Client: The target is bacterial magnesium-dependent phosphatase-1: MSFRLFVFDLDETLWCVDQVGVDPFEGPFELEGSHLARSEKSTVELRPGIRKLLRAIHRSGGLVSLVCRSEEETCNEVLEIFGIRDRFFYPRYGLQEKGEAILEILAEIHKRLGVVISPKEVLLVDDAVANLVEAKRVGARALLYGRDIRNLSELQKWVT

The starting minibinder is: GPTLKELTKEQLEELDKIEKNPTYKGLKNIMDALYVYLEADPKYKKYEEEFIPLLEEFDKIEKKKLPSYHKKLKKQVEKWYKEA

A model of the two together, with the target as the first chain:
Amino acid sequence: MSFRLFVFDLDETLWCVDQVGVDPFEGPFELEGSHLARSEKSTVELRPGIRKLLRAIHRSGGLVSLVCRSEEETCNEVLEIFGIRDRFFYPRYGLQEKGEAILEILAEIHKRLGVVISPKEVLLVDDAVANLVEAKRVGARALLYGRDIRNLSELQKWVT
Amino acid sequence: GPTLKELTKEQLEELDKIEKNPTYKGLKNIMDALYVYLEADPKYKKYEEEFIPLLEEFDKIEKKKLPSYHKKLKKQVEKWYKEA
Repeated sequence: MSFRLFVFDLDETLWCVDQVGVDPFEGPFELEGSHLARSEKSTVELRPGIRKLLRAIHRSGGLVSLVCRSEEETCNEVLEIFGIRDRFFYPRYGLQEKGEAILEILAEIHKRLGVVISPKEVLLVDDAVANLVEAKRVGARALLYGRDIRNLSELQKWVT
Repeated sequence: GPTLKELTKEQLEELDKIEKNPTYKGLKNIMDALYVYLEADPKYKKYEEEFIPLLEEFDKIEKKKLPSYHKKLKKQVEKWYKEA
């Protein structure tokens, strides 16, 4: 079984967020090295292997998107600072059920690219079991970050 | 790997270790282990379906509710242990 669309959660899946105090996750952010984005109150650390993984998915002809609950403007800023924003087709942000978001991404792929991708060809990677349950309800496959895989490089075996 | 009875016994022991101060991370570790085991084999679909409401509650849980959630989760895992 090969996957044609890889969908990622952000917080605690693609990156780790460390905040000082109770202030919200917000910018402005500055890049420190290649894997760290820092603002006055927050630090975002990109997980190792993500850039190599995104390139491998692209070269295989696969599509990539994301679904996250965090604020759109802030997430886009950090993705742009890390130089990976353009890898994600039609990101979904805010409070949204993950199965519904996946179906919206598939519809947009069909609309914009003329490609039909079945839910069974979708792989979600997320650290929250409730999100995995939601994705499976629409027929997608899902992996629990932190237990099914413990680092992003392990996803290479799912990339054809 | 463990049988369902062995897994539930192990997770009940983990629940007991955090009984005095149930944290989000401690409960998540236990719940993740249970979910991955139950999801892996269709013969456990009944247990997986019983787990779903607890998983959905946990996703939105407030810190002040963690002690009562710990008790609820323990009761469910005890039931599975007895049935296994």

Consultant: All structures and outcomes here are computed, not measured, with each change judged by how a prediction model scores the interface.

Client: What does D59S do in the first round? The binder's Asp59, on helix 3, forms a salt bridge with target Arg69 and rests against Ala130.

Consultant: The modelled interface improves, making this the incumbent. The binder shifts, and Ser59 only grazes the target around Ala130. Binder Tyr24 now meets Arg69, and binder Lys28 gains a salt bridge to Asp127, while some contacts with target Lys136 and Leu144 go. A smaller side chain may permit a better seating.

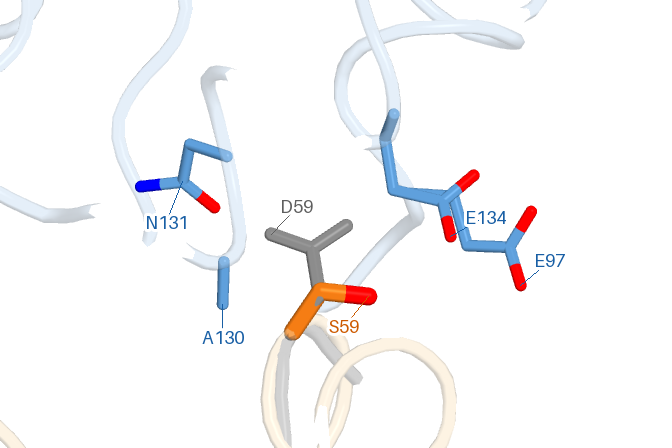
D59S near target Glu97, Ala130, Asn131 and Glu134, with the old binder laid onto the new pose, the old side chain gray, the new orange and target residues blue. Dashes in these pictures mark polar contacts in a single prediction; some don't hold up in repeat predictions, and the text doesn't count them.

Client: And K63H? Binder Lys63, on helix 4, just brushes target Asp23.

Consultant: It is predicted to be harmless but no better, so the incumbent stays. His63 hydrogen-bonds to the backbone of target Val22, apparently adding little.

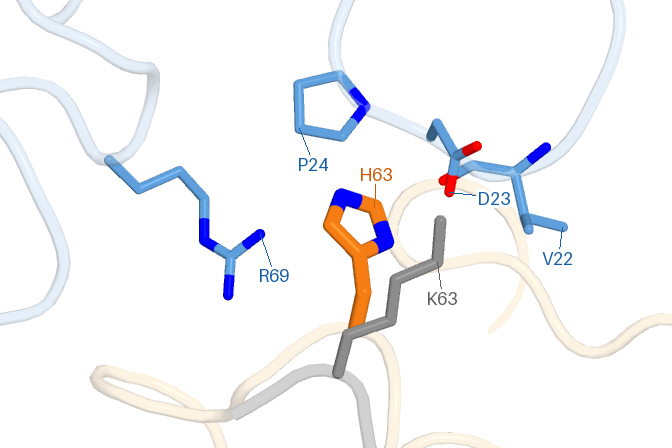
K63H beside target Val22, Asp23, Pro24 and Arg69.

Client: What about V36D, on helix 2, where the binder's valine lies against target Arg147?

Consultant: That variant is far inferior by the score and is dropped. The model cannot place it reliably. Although aspartate could pair with arginine, this spot probably favors nonpolar contact with the arginine's stalk.

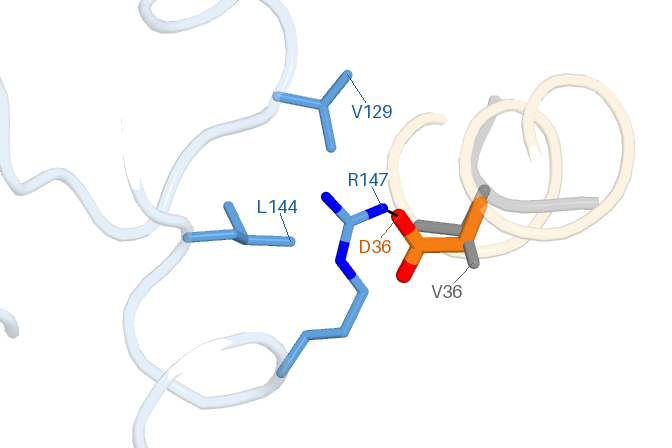
V36D with target Val129, Leu144 and Arg147.

Client: S59Y replaces the binder serine that skims target Ala130 and its neighbors. How does it fare?

Consultant: The modelled interface deteriorates sharply, and Ser59 stays. No dependable pose emerges. Serine outranks both aspartate and tyrosine, which suggests that room is limited here.

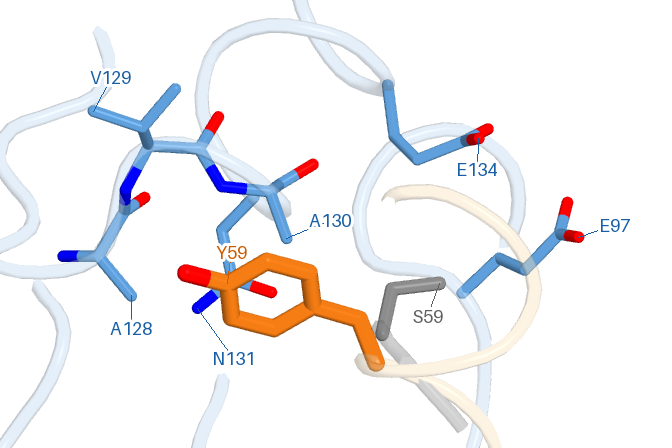
S59Y laid onto the earlier pose, near target Glu97, Ala130, Asn131 and Glu134.

Client: Next door, binder Lys60 makes a salt bridge with target Glu97. What happens with K60Y?

Consultant: The design is much less likely to bind, by the model, so lysine is retained. The variant's placement is uncertain, but removing a positive partner for Glu97 is a plausible cause.

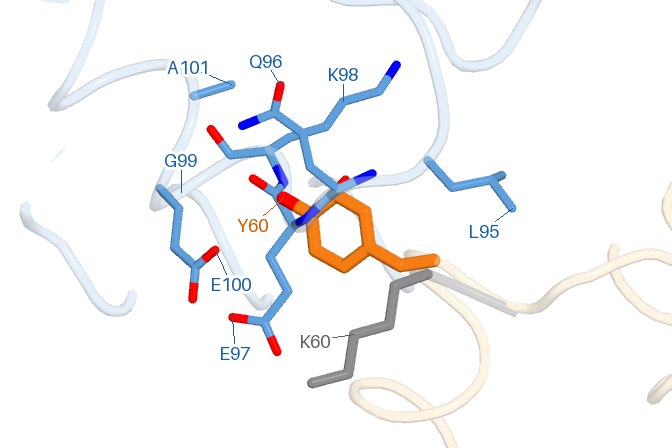
K60Y laid onto the earlier pose, along target Leu95 to Ala101.

Client: E56K reverses a charge on helix 3. Binder Glu56 pairs with target Arg137 and also sits near Glu134.

Consultant: This is predicted to bind much more tightly and becomes the incumbent, carrying D59S+E56K. Lys56 forms salt bridges with target Glu97 and Glu134, and binder Ser59 settles against Ala130. Matching those acids seems to outweigh the new repulsion from Arg137.

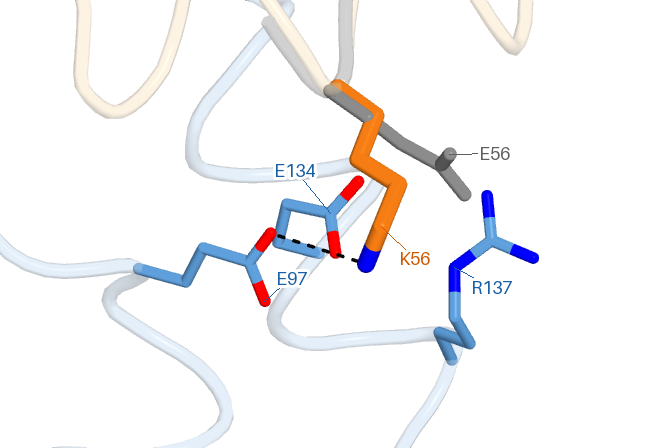
E56K among target Glu97, Glu134 and Arg137.

Client: How about Y24R? The binder's Tyr24, on helix 2, leans on target Arg69.

Consultant: It is predicted to be very harmful and is set aside. There is no trustworthy pose to inspect, but an aromatic ring can lie against arginine, whereas another arginine would likely repel it.

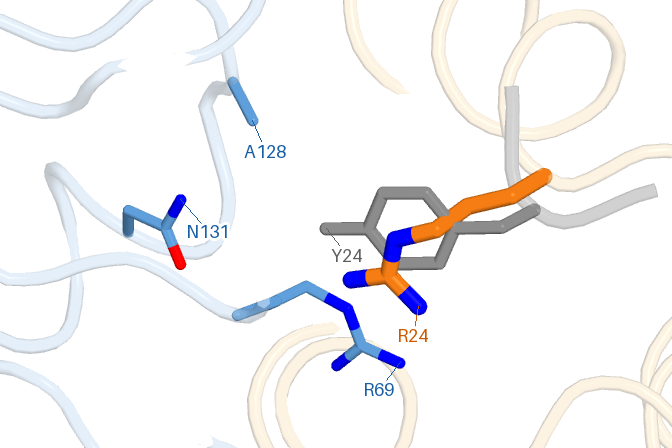
Y24R with target Arg69, Ala128 and Asn131.

Client: On the same helix, binder Asp32 touches target Val129 and hydrogen-bonds to its backbone. What does D32I give?

Consultant: The variant is predicted to bind more weakly, so the incumbent holds. Ile32 still touches Val129, but its side chain cannot hydrogen-bond. Binder Lys28 also loses its bond to the backbone of target Asp127, and Lys56 its bridge to Glu134. Polar bonding appears to matter more here than added hydrophobic surface.

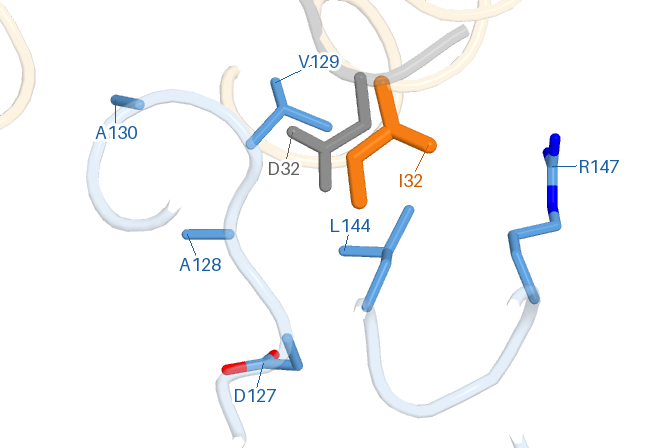
D32I near target Asp127, Ala128, Val129 and Leu144.

Client: And I61Y? Ile61 sits in a binder loop, its backbone hydrogen-bonded to target Arg69.

Consultant: By the score it is greatly inferior, and it is not kept. The model finds no convincing arrangement. A backbone bond does not itself require isoleucine, so the contacts leave this unexplained.

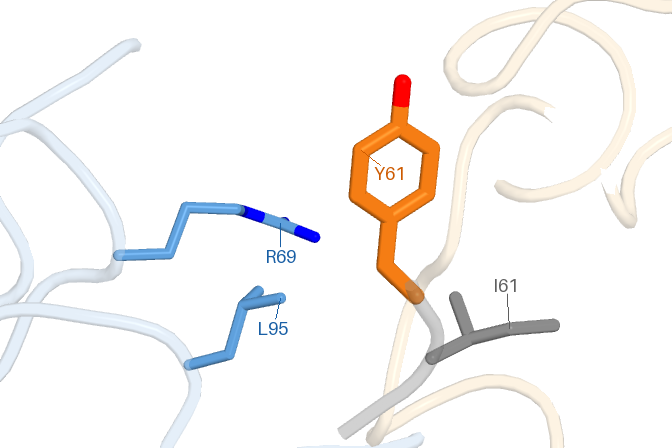
I61Y beside target Arg69 and Leu95.

Client: Binder Ile52, on helix 3, makes only glancing contact with target Val133 and Arg137. What comes of I52D?

Consultant: Binding is predicted to be far weaker, so Ile52 remains. The pose is unresolved, and such light contacts hardly explain the loss. Aspartate may destabilize the helix or sit poorly beside nonpolar Val133.

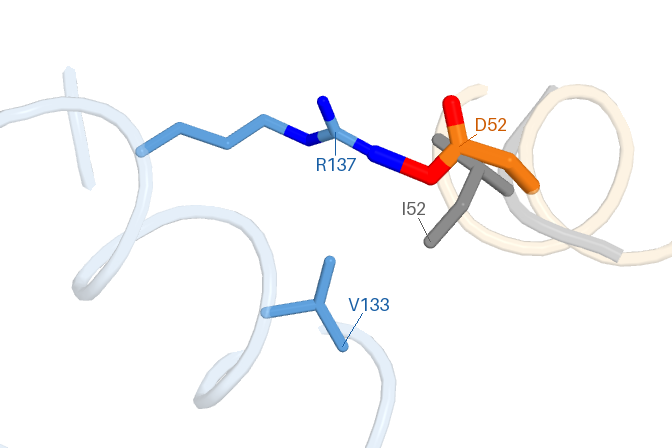
I52D with target Val133 and Arg137.

Client: F58D alters another helix 3 residue, the binder phenylalanine that just reaches target Ala130.

Consultant: The model rates it as very harmful, and the incumbent stands. No clear binding mode appears. The ring may support the binder's own packing in a way that a short, charged group cannot.

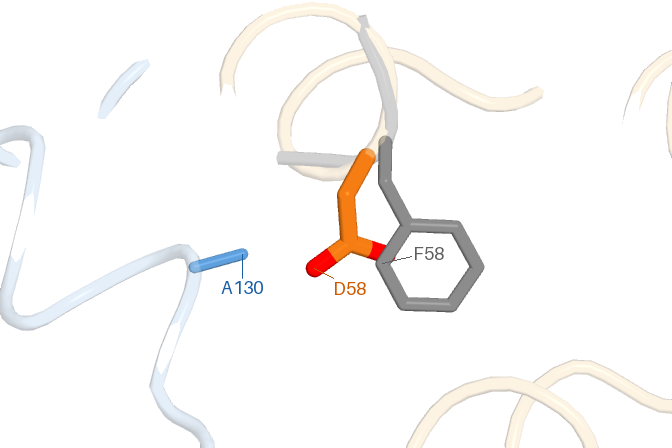
F58D laid onto the earlier pose, by target Ala130.

Client: What about I61E, at the binder loop residue whose backbone bonds to target Arg69?

Consultant: The modelled interface deteriorates badly, and the change is discarded. Glu61 has no lasting target contact. The binder shifts, gaining contacts with target Leu144 and Arg147, while its Tyr24 leaves Arg69 and its Lys28 loses the Asp127 salt bridge. Since tyrosine also fares poorly, isoleucine may help shape this loop.

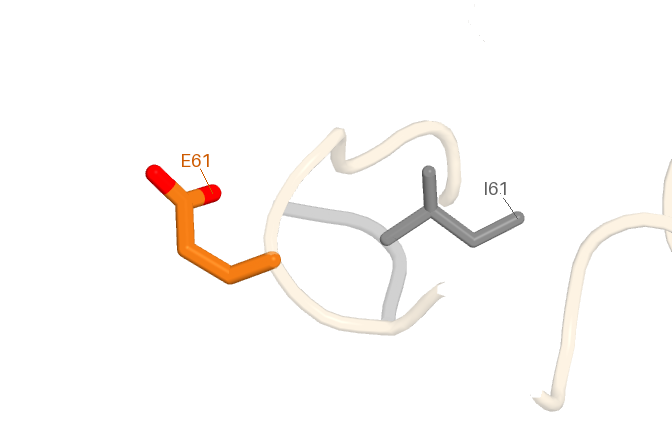
I61E with the old binder laid onto the new pose and no target residue close enough to draw.

Client: This round applies V36D to the incumbent carrying Lys56. Here binder Val36 lightly touches target Val129, Leu144 and Arg147.

Consultant: Again the design is far less likely to bind, by the model, and valine stays. It has no reliable pose. Both results fit a largely nonpolar patch that disfavors aspartate.

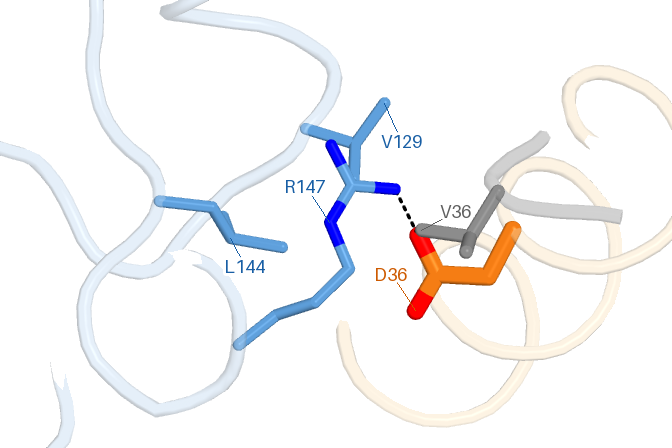
V36D near target Val129, Leu144 and Arg147.

Client: And Y47Q? Binder Tyr47, on helix 3, has no consistent contact with the target.

Consultant: The two designs are about level by the score, leaving the incumbent in place. Gln47 makes no lasting contact either, so the position probably lies outside the interface.

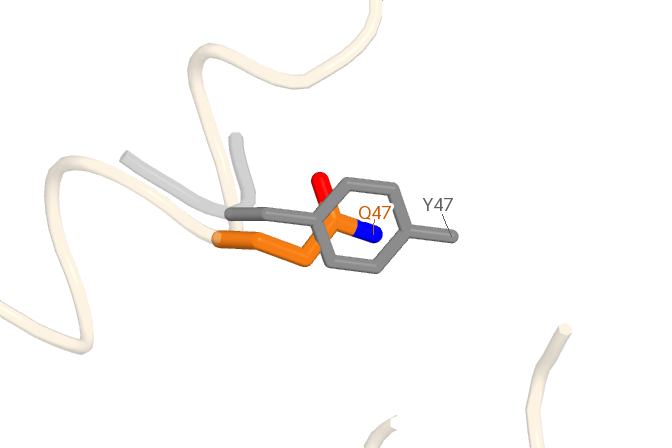
Y47Q, with no target residue near enough to draw.

Client: What does D32N do? Binder Asp32 still rests on target Val129 and bonds to its backbone.

Consultant: It is far superior by the score and becomes the incumbent. Asn32 keeps those contacts and adds a hydrogen bond to the backbone of target Asp127, as binder Lys28 gives up its own. An amide can both donate and accept hydrogen bonds, which may explain its advantage over aspartate and isoleucine. Removing the charge alone seems insufficient, since isoleucine does that too.

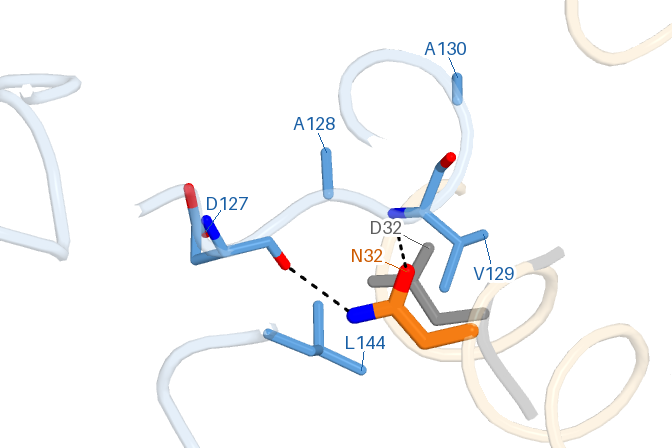
D32N with target Asp127, Ala128, Val129 and Leu144.

Client: Which design ranks highest overall?

Consultant: D32N+E56K+D59S, which has a confidently modelled interface and is predicted to bind much more tightly than the start: GPTLKELTKEQLEELDKIEKNPTYKGLKNIMNALYVYLEADPKYKKYEEEFIPLLKEFSKIEKKKLPSYHKKLKKQVEKWYKEA

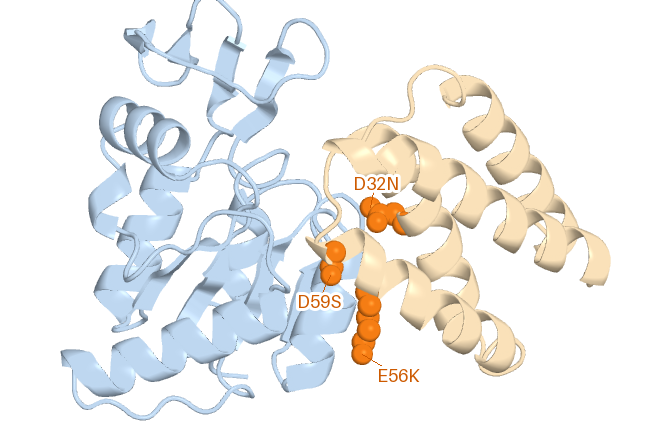
The whole final complex, with the target pale blue, the binder pale orange and the side chains changed by D32N+E56K+D59S as orange spheres.

Client: So what does this target want from a binder?

Consultant: The predictions favor binder helices 2 and 3 covering the target from Asp127 to Val133. On helix 2, they prefer an amide at position 32 to bond with the target backbone, an aromatic Tyr24 against Arg69, and a nonpolar Val36 against Arg147. Binder Tyr35 covers Val129 and Val133, and binder Lys25, Lys28 and Glu39 form salt bridges, though no round tests those positions.

On helix 3, they favor a small residue at 59, beside target Ala130, and lysines at 56 and 60, near acidic Glu97 and Glu134. In the final model, however, only Lys60 of that pair shows a salt bridge, so the exact role of Lys56 is less certain. The binder's hydrophobic Ile52, Phe58 and loop residue Ile61 are worth keeping despite their modest contacts.

The predictions argue against acidic side chains at binder positions 36, 52, 58 and 61, tyrosine at 59 through 61, arginine at 24, and a purely nonpolar side chain at 32.